# Mutations in a minibinder against a pyridine nucleotide-disulfide oxidoreductase

The target was a pyridine nucleotide-disulfide oxidoreductase from a Thermoplasmata archaeon.

Target sequence: MVVEKKEAISIIVYDNHFDKLMMPMIVAQGALAMGWEVNIFYTFFGLQGLMRKRNPKLPGMFRFFTGMIQKKMAKQKVMSYKEFMRSNIEMGAHIWACNMSMEMMGWKKKDMFEGVKVAGVAKYLDMSADASINLAFG

Starting binder: GKEVFIEELRELARETGGEEAEMAREMIRELEKPNPSRETKESAMFFILYMRHMSGDFNPRKVAELEQAVNQ

Predicted structure:
Amino acid sequence: MVVEKKEAISIIVYDNHFDKLMMPMIVAQGALAMGWEVNIFYTFFGLQGLMRKRNPKLPGMFRFFTGMIQKKMAKQKVMSYKEFMRSNIEMGAHIWACNMSMEMMGWKKKDMFEGVKVAGVAKYLDMSADASINLAFG
Amino acid sequence: GKEVFIEELRELARETGGEEAEMAREMIRELEKPNPSRETKESAMFFILYMRHMSGDFNPRKVAELEQAVNQ
Repeated sequence: MVVEKKEAISIIVYDNHFDKLMMPMIVAQGALAMGWEVNIFYTFFGLQGLMRKRNPKLPGMFRFFTGMIQKKMAKQKVMSYKEFMRSNIEMGAHIWACNMSMEMMGWKKKDMFEGVKVAGVAKYLDMSADASINLAFG
Repeated sequence: GKEVFIEELRELARETGGEEAEMAREMIRELEKPNPSRETKESAMFFILYMRHMSGDFNPRKVAELEQAVNQ
């Protein structure tokens, strides 16, 4: 049986550090500009990236950025990330919050970005099965 | 492995100048040390993706290649 792959990218995010949350946003923007379907499934610690009032954790890798550059990137990361998320949703990205992780953390859809949808891991497996590219951040 | 990050960073250093090029060269120096950490590779991937986004250059196969190299 030949499994045909579609022009779609499937991403799972399970870490709440800024780089792991930001890279999916960058990739989604590019894929959407190409007309690809984008599905991003947030689970475990990654779910924090869907909360409007929470900020990504600062990564330890800031040792590669010096002085003013480190301050500039750290100061701007929250605003840039949240704007990326809203833009990607507006452009048609499918953003999925893991229902089990929401229950474990006590986080509700009403506190997440507008347009976030709720699903279980079975949805992630379904969307990843025929995507041309599958990525994991965490 | 780490060679994919070094090649991309060299291209970025040639295409840019100033602080961005110097940052790319610093990351190359860290990657050339024995057994670079996963965190170092993730930093390189983030920088590469960010810089390519700022120049309007997006290549999904390159993204997959970088992601695989982080996980090795």

All structures and binding effects here were model predictions, and experiments might show otherwise.

## Leu49Met

The Leu49Met mutant was built from the starting design, the first reference (the best design so far), and was predicted to be much the weaker binder. In the binder's third helix, Leu49 had rested against target Met23; with methionine, no reliable complex emerged. Hydrophobicity alone was apparently not enough here.

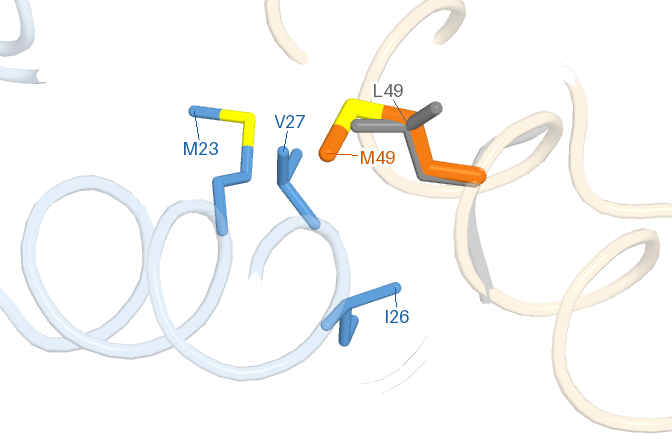
Leu49Met near target Met23, Ile26 and Val27, with the old side chain gray, the new one orange and target residues blue. Dashes in these pictures mark polar contacts in a single prediction; some don't hold up in repeat predictions, and the text doesn't count them.

## Phe46Ile

Phe46Ile, placed in the reference, appeared highly unfavorable to predicted binding. Phe46, also in the third helix, had nestled among target Phe18, Met22, Met23 and Met73. The mutant could not be placed with confidence, perhaps because a smaller, branched side chain could not fill this hydrophobic pocket.

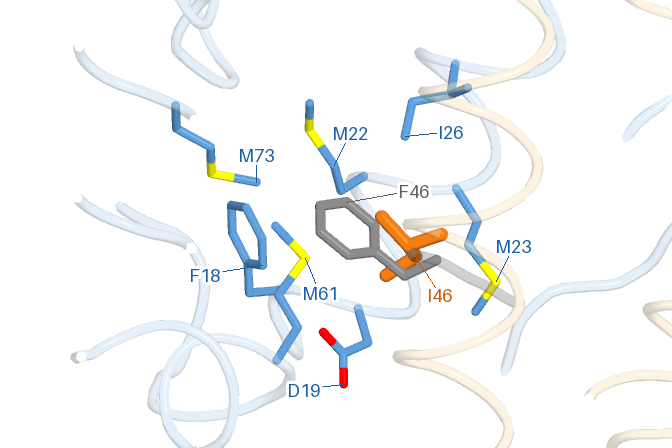
Phe46Ile among target Phe18, Met22, Met23 and Met73.

## Ser37Ala

Relative to the reference, Ser37Ala made a far poorer binder in the model, leaving the complex unresolved. This loop serine had no lasting contact with the target, so the contacts offered no explanation. Its hydroxyl may have capped the helix that follows.

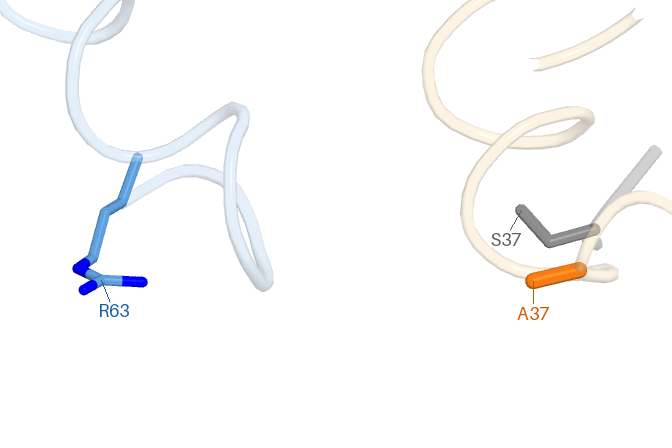
Ser37Ala beside target Arg63.

## Glu26Asp

For the Glu26Asp mutant, predicted binding strength grew, and it became the reference. Neither acid touched the target steadily from this position in the second helix. Elsewhere, binder Tyr50 gained a hydrogen bond to target Gln76 and binder Met54 met target Val78, suggesting an indirect effect.

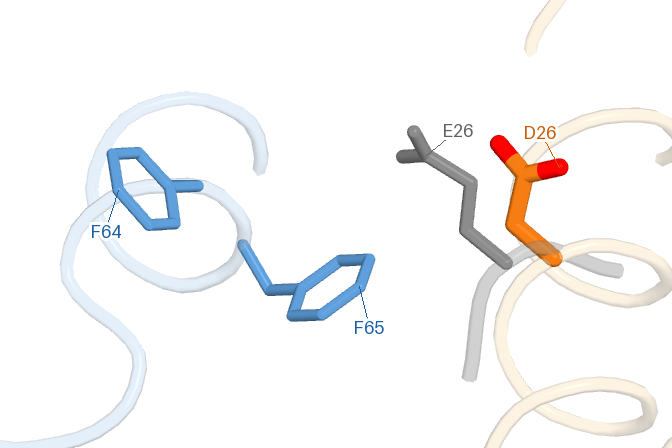
Glu26Asp near target Phe64 and Phe65.

## Glu39Met/Phe58Ile/Val63Trp

Following Glu39Met/Phe58Ile/Val63Trp, the target was predicted to be bound far worse than by the reference, in no dependable orientation. Glu39 had touched target Met61, the loop residue Phe58 had covered target Val27, Gly30, Ala31 and Met34, and Val63 had met target Val27 and Leu135. Tryptophan may have crowded the space that valine occupied, but no mutation was isolated.

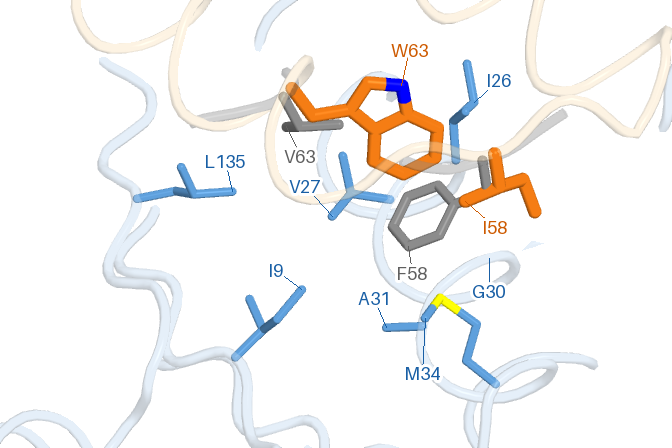
Phe58Ile and Val63Trp, laid onto the earlier design's pose, near target Val27, Met34 and Leu135.

## Phe46Val/Phe47Gln/Phe58Asp

For Phe46Val/Phe47Gln/Phe58Asp, binding was expected to be much weaker than the reference's, and no convincing complex formed. The mutations removed aromatic rings from the pocket around target Met22, from beside target Ile69 and from the patch around target Val27. Smaller or polar replacements probably suited these nonpolar surfaces poorly.

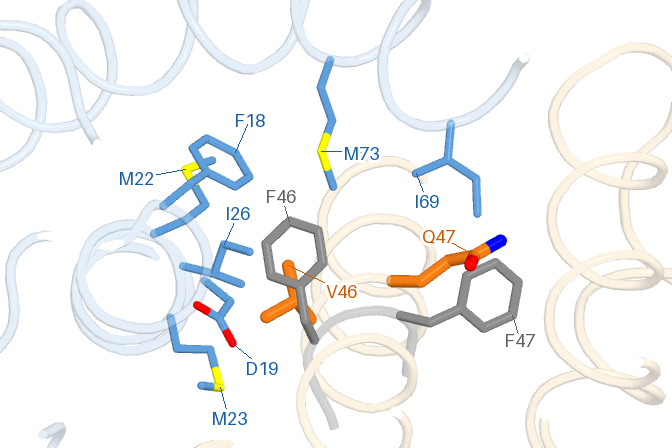
Phe46Val and Phe47Gln near target Phe18, Met22, Met23 and Ile69.

## Phe58Trp/Arg61Ser

Built from the reference, Phe58Trp/Arg61Ser was by far the weaker predicted binder, with no settled placement. Arg61 had only grazed target Ser132 and Ile133, whereas Phe58 had lain against the target helix at Gly30 and Ala31. The larger indole may not have fitted, although the serine could also have contributed.

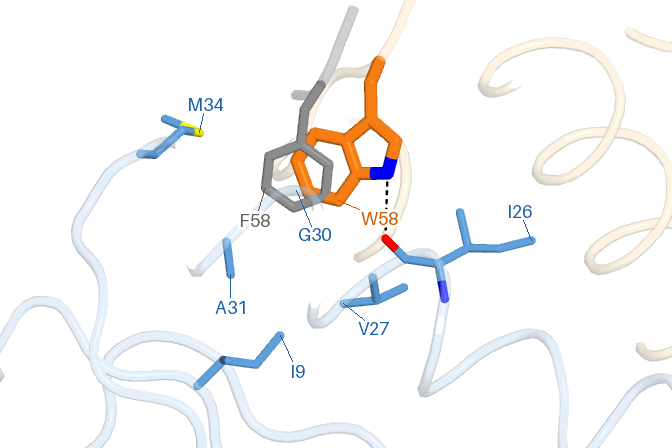
Phe58Trp against target Val27, Gly30, Ala31 and Met34.

## His53Tyr

His53Tyr, introduced into the reference, seemed strongly unfavorable to computed binding. From the third helix, tyrosine touched target Ile26, Gln29 and Phe84 just as histidine had, so the contacts did not account for the decline.

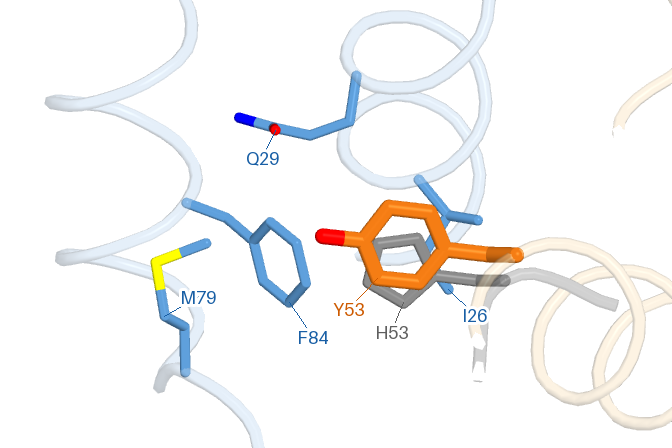
His53Tyr beside target Ile26, Gln29 and Phe84.

## His53Tyr/Pro60Leu/Asn71His

Relative to the reference, His53Tyr/Pro60Leu/Asn71His made a better predicted binder, and all three mutations were carried forward. Tyr53 kept histidine's partners. In the fourth helix, Leu60 retained proline's contacts with target Met34 and Trp36 and exchanged Ile133 for Ala31, while His71 brushed target Ala136. Binder Leu49 also reached target Val27, although Tyr50 lost its hydrogen bond. Since His53Tyr alone had fared badly, the gain presumably required one or both of its companions.

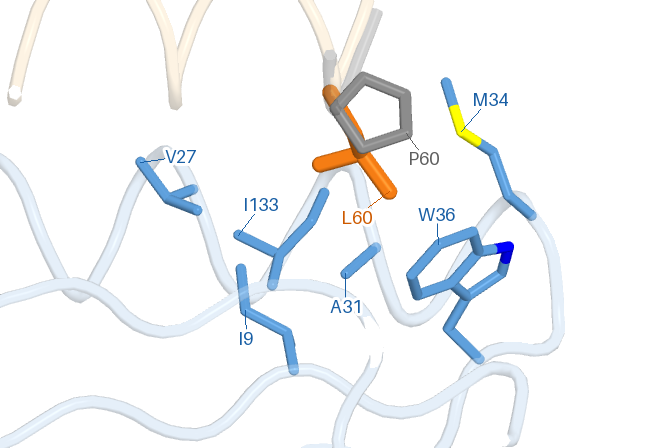
Pro60Leu near target Ala31, Met34, Trp36 and Ile133.

## Phe58Leu/Glu67Lys

For Phe58Leu/Glu67Lys, predicted binding strength persisted, and the reference was kept. Leu58 held target Ile26 but gave up Val27 and Gly30. Lys67 preserved glutamate's contact with target Leu135 and its hydrogen bond to the Ala136 backbone, and added Phe137. Either both mutations were tolerated, including the charge reversal, or their effects cancelled.

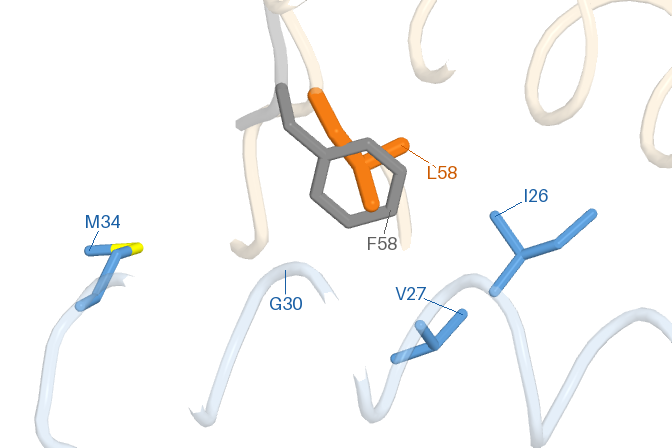
Phe58Leu near target Ile26, Val27 and Gly30.

## Met23Lys/Phe58Tyr/Arg61Ile

Following Met23Lys/Phe58Tyr/Arg61Ile, the modelled target was bound far worse than by the reference. Binder Met23 had lain against target Phe65, Met68 and Ile69, of which lysine kept only Met68. Tyr58 retained only target Gly30, Ile61 skimmed target Ile133, and binder Glu19 lost its salt bridge to target Lys72. Bringing a charge and a hydroxyl to nonpolar surfaces was a plausible cause.

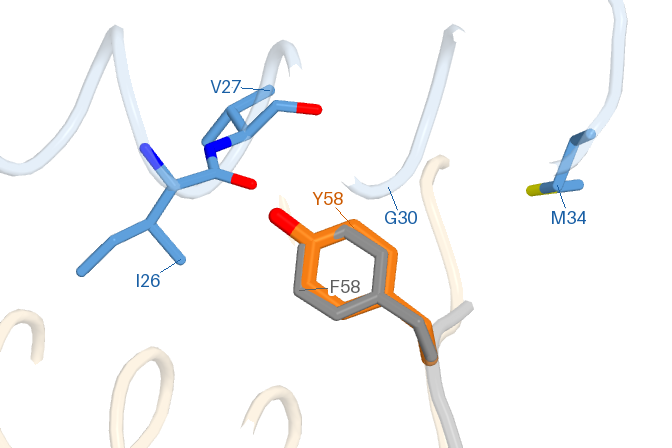
Phe58Tyr near target Ile26, Val27 and Gly30.

## Ser43Ala/Phe46Gln/Tyr50Trp

For Ser43Ala/Phe46Gln/Tyr50Trp, expected binding was much weaker than the reference's. Gln46 formed a hydrogen bond to target Asp19 but lost Phe18, Met22, Ile69 and Met73. Trp50 left target Ile69 and Met73 for Met22, Ile26, Met61 and Val78, and Ala43, like serine, made only glancing contact. The new hydrogen bond probably could not replace the ring's burial, though the mutations were not separated.

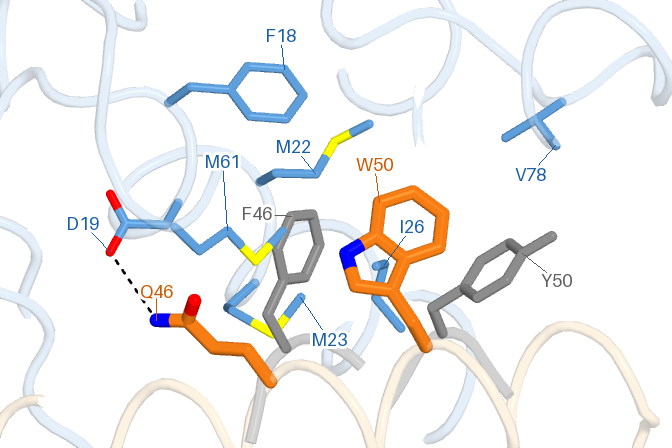
Phe46Gln and Tyr50Trp near target Asp19, Met22, Met23 and Ile26.

## Glu20Ile/Phe47Leu/Leu60Glu

The Glu20Ile/Phe47Leu/Leu60Glu mutant of the reference was predicted to be much the weaker binder, and its position on the target was uncertain. It removed Glu20's salt bridge to target Lys72, shrank the side chain facing target Ile69, and put an acid where Leu60 had met target Ala31, Met34 and Trp36. Any of these could have been costly.

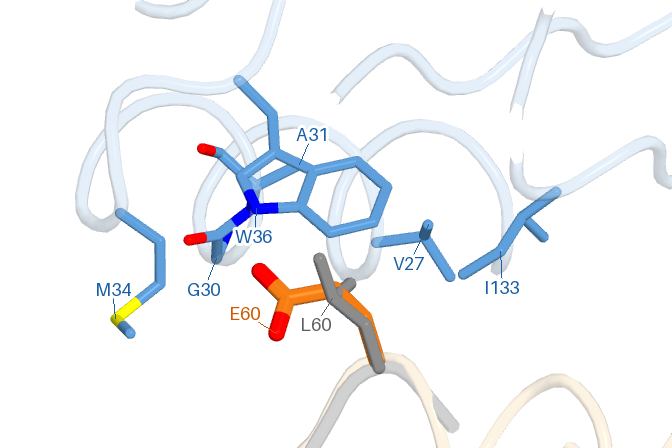
Leu60Glu near target Ala31, Met34 and Trp36.

## Leu60Phe/Arg61Glu

Placed in the reference, Leu60Phe/Arg61Glu appeared very unfavorable to predicted binding and yielded no trustworthy complex. Arg61 had lacked a stable partner, while Leu60 had fitted against target Ala31, Met34 and Trp36. A rigid ring may have been too bulky there, or the neighboring acid unwelcome.

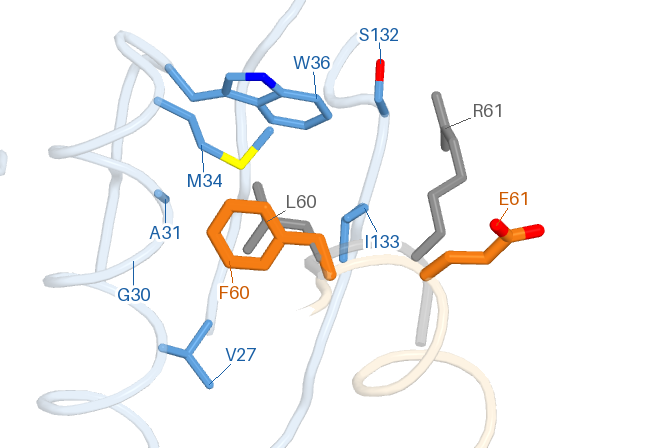
Leu60Phe and Arg61Glu near target Met34, Trp36 and Ile133.

## Asn59Leu/Leu60Asn

Relative to the reference, Asn59Leu/Leu60Asn made a far poorer computed binder, again without a well-defined complex. The swap moved leucine to a loop position that had scarcely reached target Met34, leaving a polar amide to face target Ala31 and Trp36. The hydrophobic side chain seemed to be needed at position 60 itself.

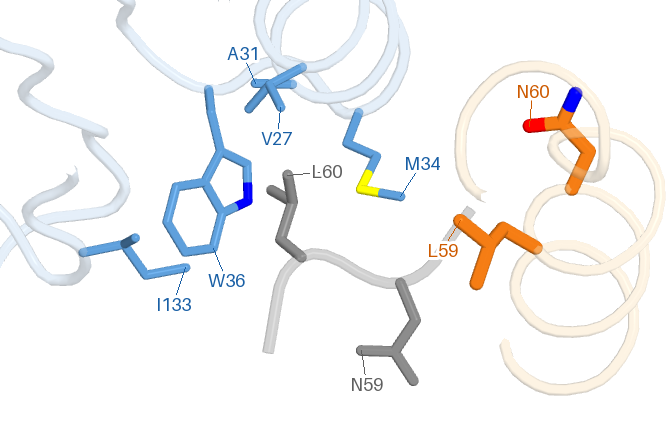
Asn59Leu and Leu60Asn, laid onto the earlier design's pose, near target Ala31, Met34 and Trp36.

## Arg61Tyr/Glu67Asn

For Arg61Tyr/Glu67Asn, predicted binding strength grew, and this mutant became the reference. Where arginine had found no steady partner, Tyr61 lay against target Trp36 and Ile133. Asn67 kept the contact with target Leu135 and the hydrogen bond to the Ala136 backbone. Binder His71 also bonded to that backbone, and binder Glu39 formed a salt bridge with target Arg63. The added aromatic packing may have helped, but neither mutation was tested alone.

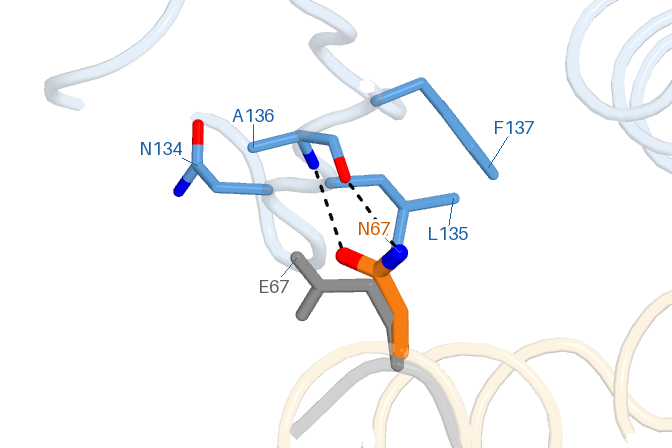
Glu67Asn beside target Leu135, Ala136 and Phe137.

## Glu42Asp

Following Glu42Asp, the target was predicted to be bound about as well as by the reference, which was retained. In the third helix, the shorter acid kept both the salt bridge to target Lys20 and the proximity to the like-charged target Asp19. The electrostatic balance was probably little changed.

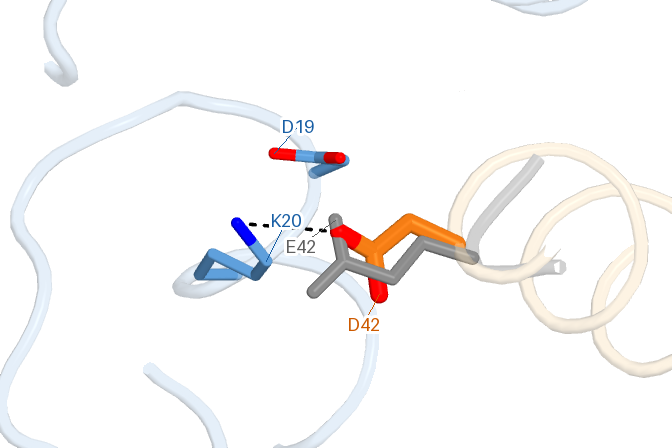
Glu42Asp near target Asp19 and Lys20.

## Asn35Gly/Phe58Leu

For Asn35Gly/Phe58Leu, expected binding was on par with the reference's, and neither mutation was kept. Loop position 35 had no steady target contact before or after. Leu58 only lightly touched target Ile26, Val27, Gly30 and Met34, where phenylalanine had packed firmly, suggesting again that a smaller nonpolar residue could serve.

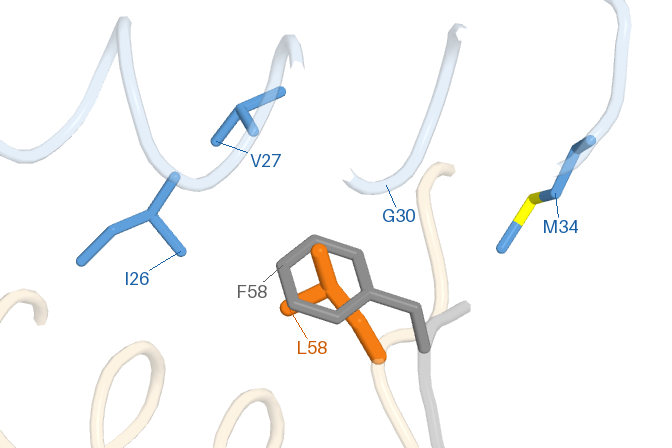
Asn35Gly/Phe58Leu, shown at Phe58Leu near target Ile26, Val27, Gly30 and Met34.

## Leu49Tyr

The Leu49Tyr mutant was built from the reference and was the weaker predicted binder. Tyrosine kept target Met23 and Val27 and reached Phe137, but binder Tyr53 lost target Gln29. Together with Leu49Met, this suggested that leucine's compact shape mattered more than extra reach.

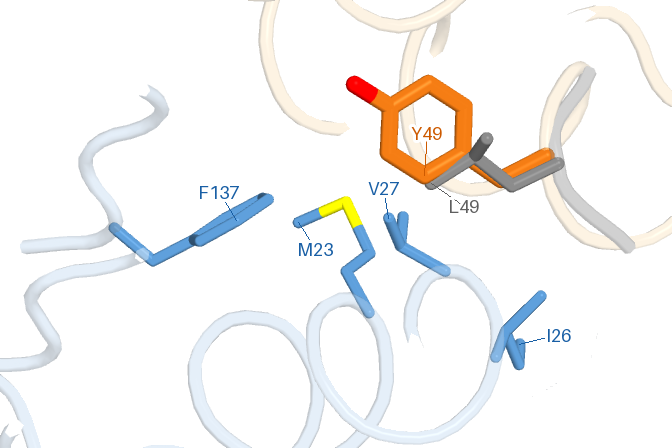
Leu49Tyr near target Met23, Val27 and Phe137.

## The final design

The best design carried Glu26Asp/His53Tyr/Pro60Leu/Arg61Tyr/Glu67Asn/Asn71His. It was predicted to bind far better than the starting design, with a confidently modelled interface.

Final binder: GKEVFIEELRELARETGGEEAEMARDMIRELEKPNPSRETKESAMFFILYMRYMSGDFNLYKVAELNQAVHQ

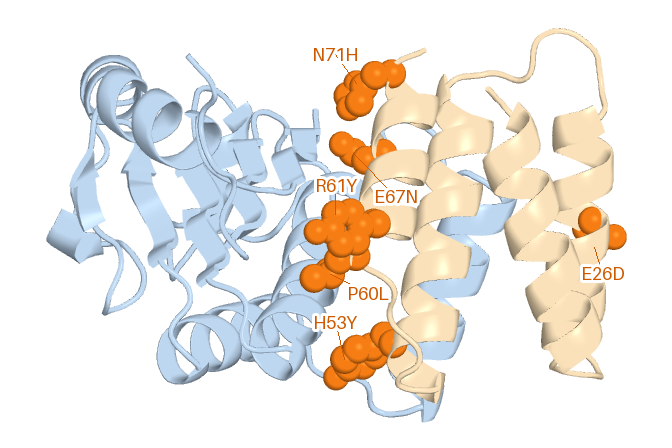
The final complex, with the target pale blue, the binder pale orange and side chains that differ from the start as orange spheres.

## What the target wanted from a binder

The predictions favored closely fitted hydrophobic side chains: Phe46 in the pocket of target Phe18, Met22, Met23 and Met73, and Leu49 against target Met23 and Val27. Evidence from combined mutations supported phenylalanine or leucine at 58 near target Gly30, Leu60 and Tyr61 beside target Trp36, and binder Met23 and Phe47 against target Ile69. Tyr53, facing target Ile26 and Phe84, was favored only alongside Leu60 and His71.

Polar contacts bordered this core. Binder Glu19 and Glu20 paired with target Lys72, Glu39 with target Arg63, and either acid at 42 with target Lys20. Position 67 bonded to the target's Ala136 backbone as glutamate, lysine or asparagine. Asp26 was also favored, though the contacts did not show clearly why.

The predictions argued against replacing Phe46, Leu49 or Ser37, and, less directly, against polar or bulkier residues at 58 and 60, lysine at 23 and tryptophan at 63.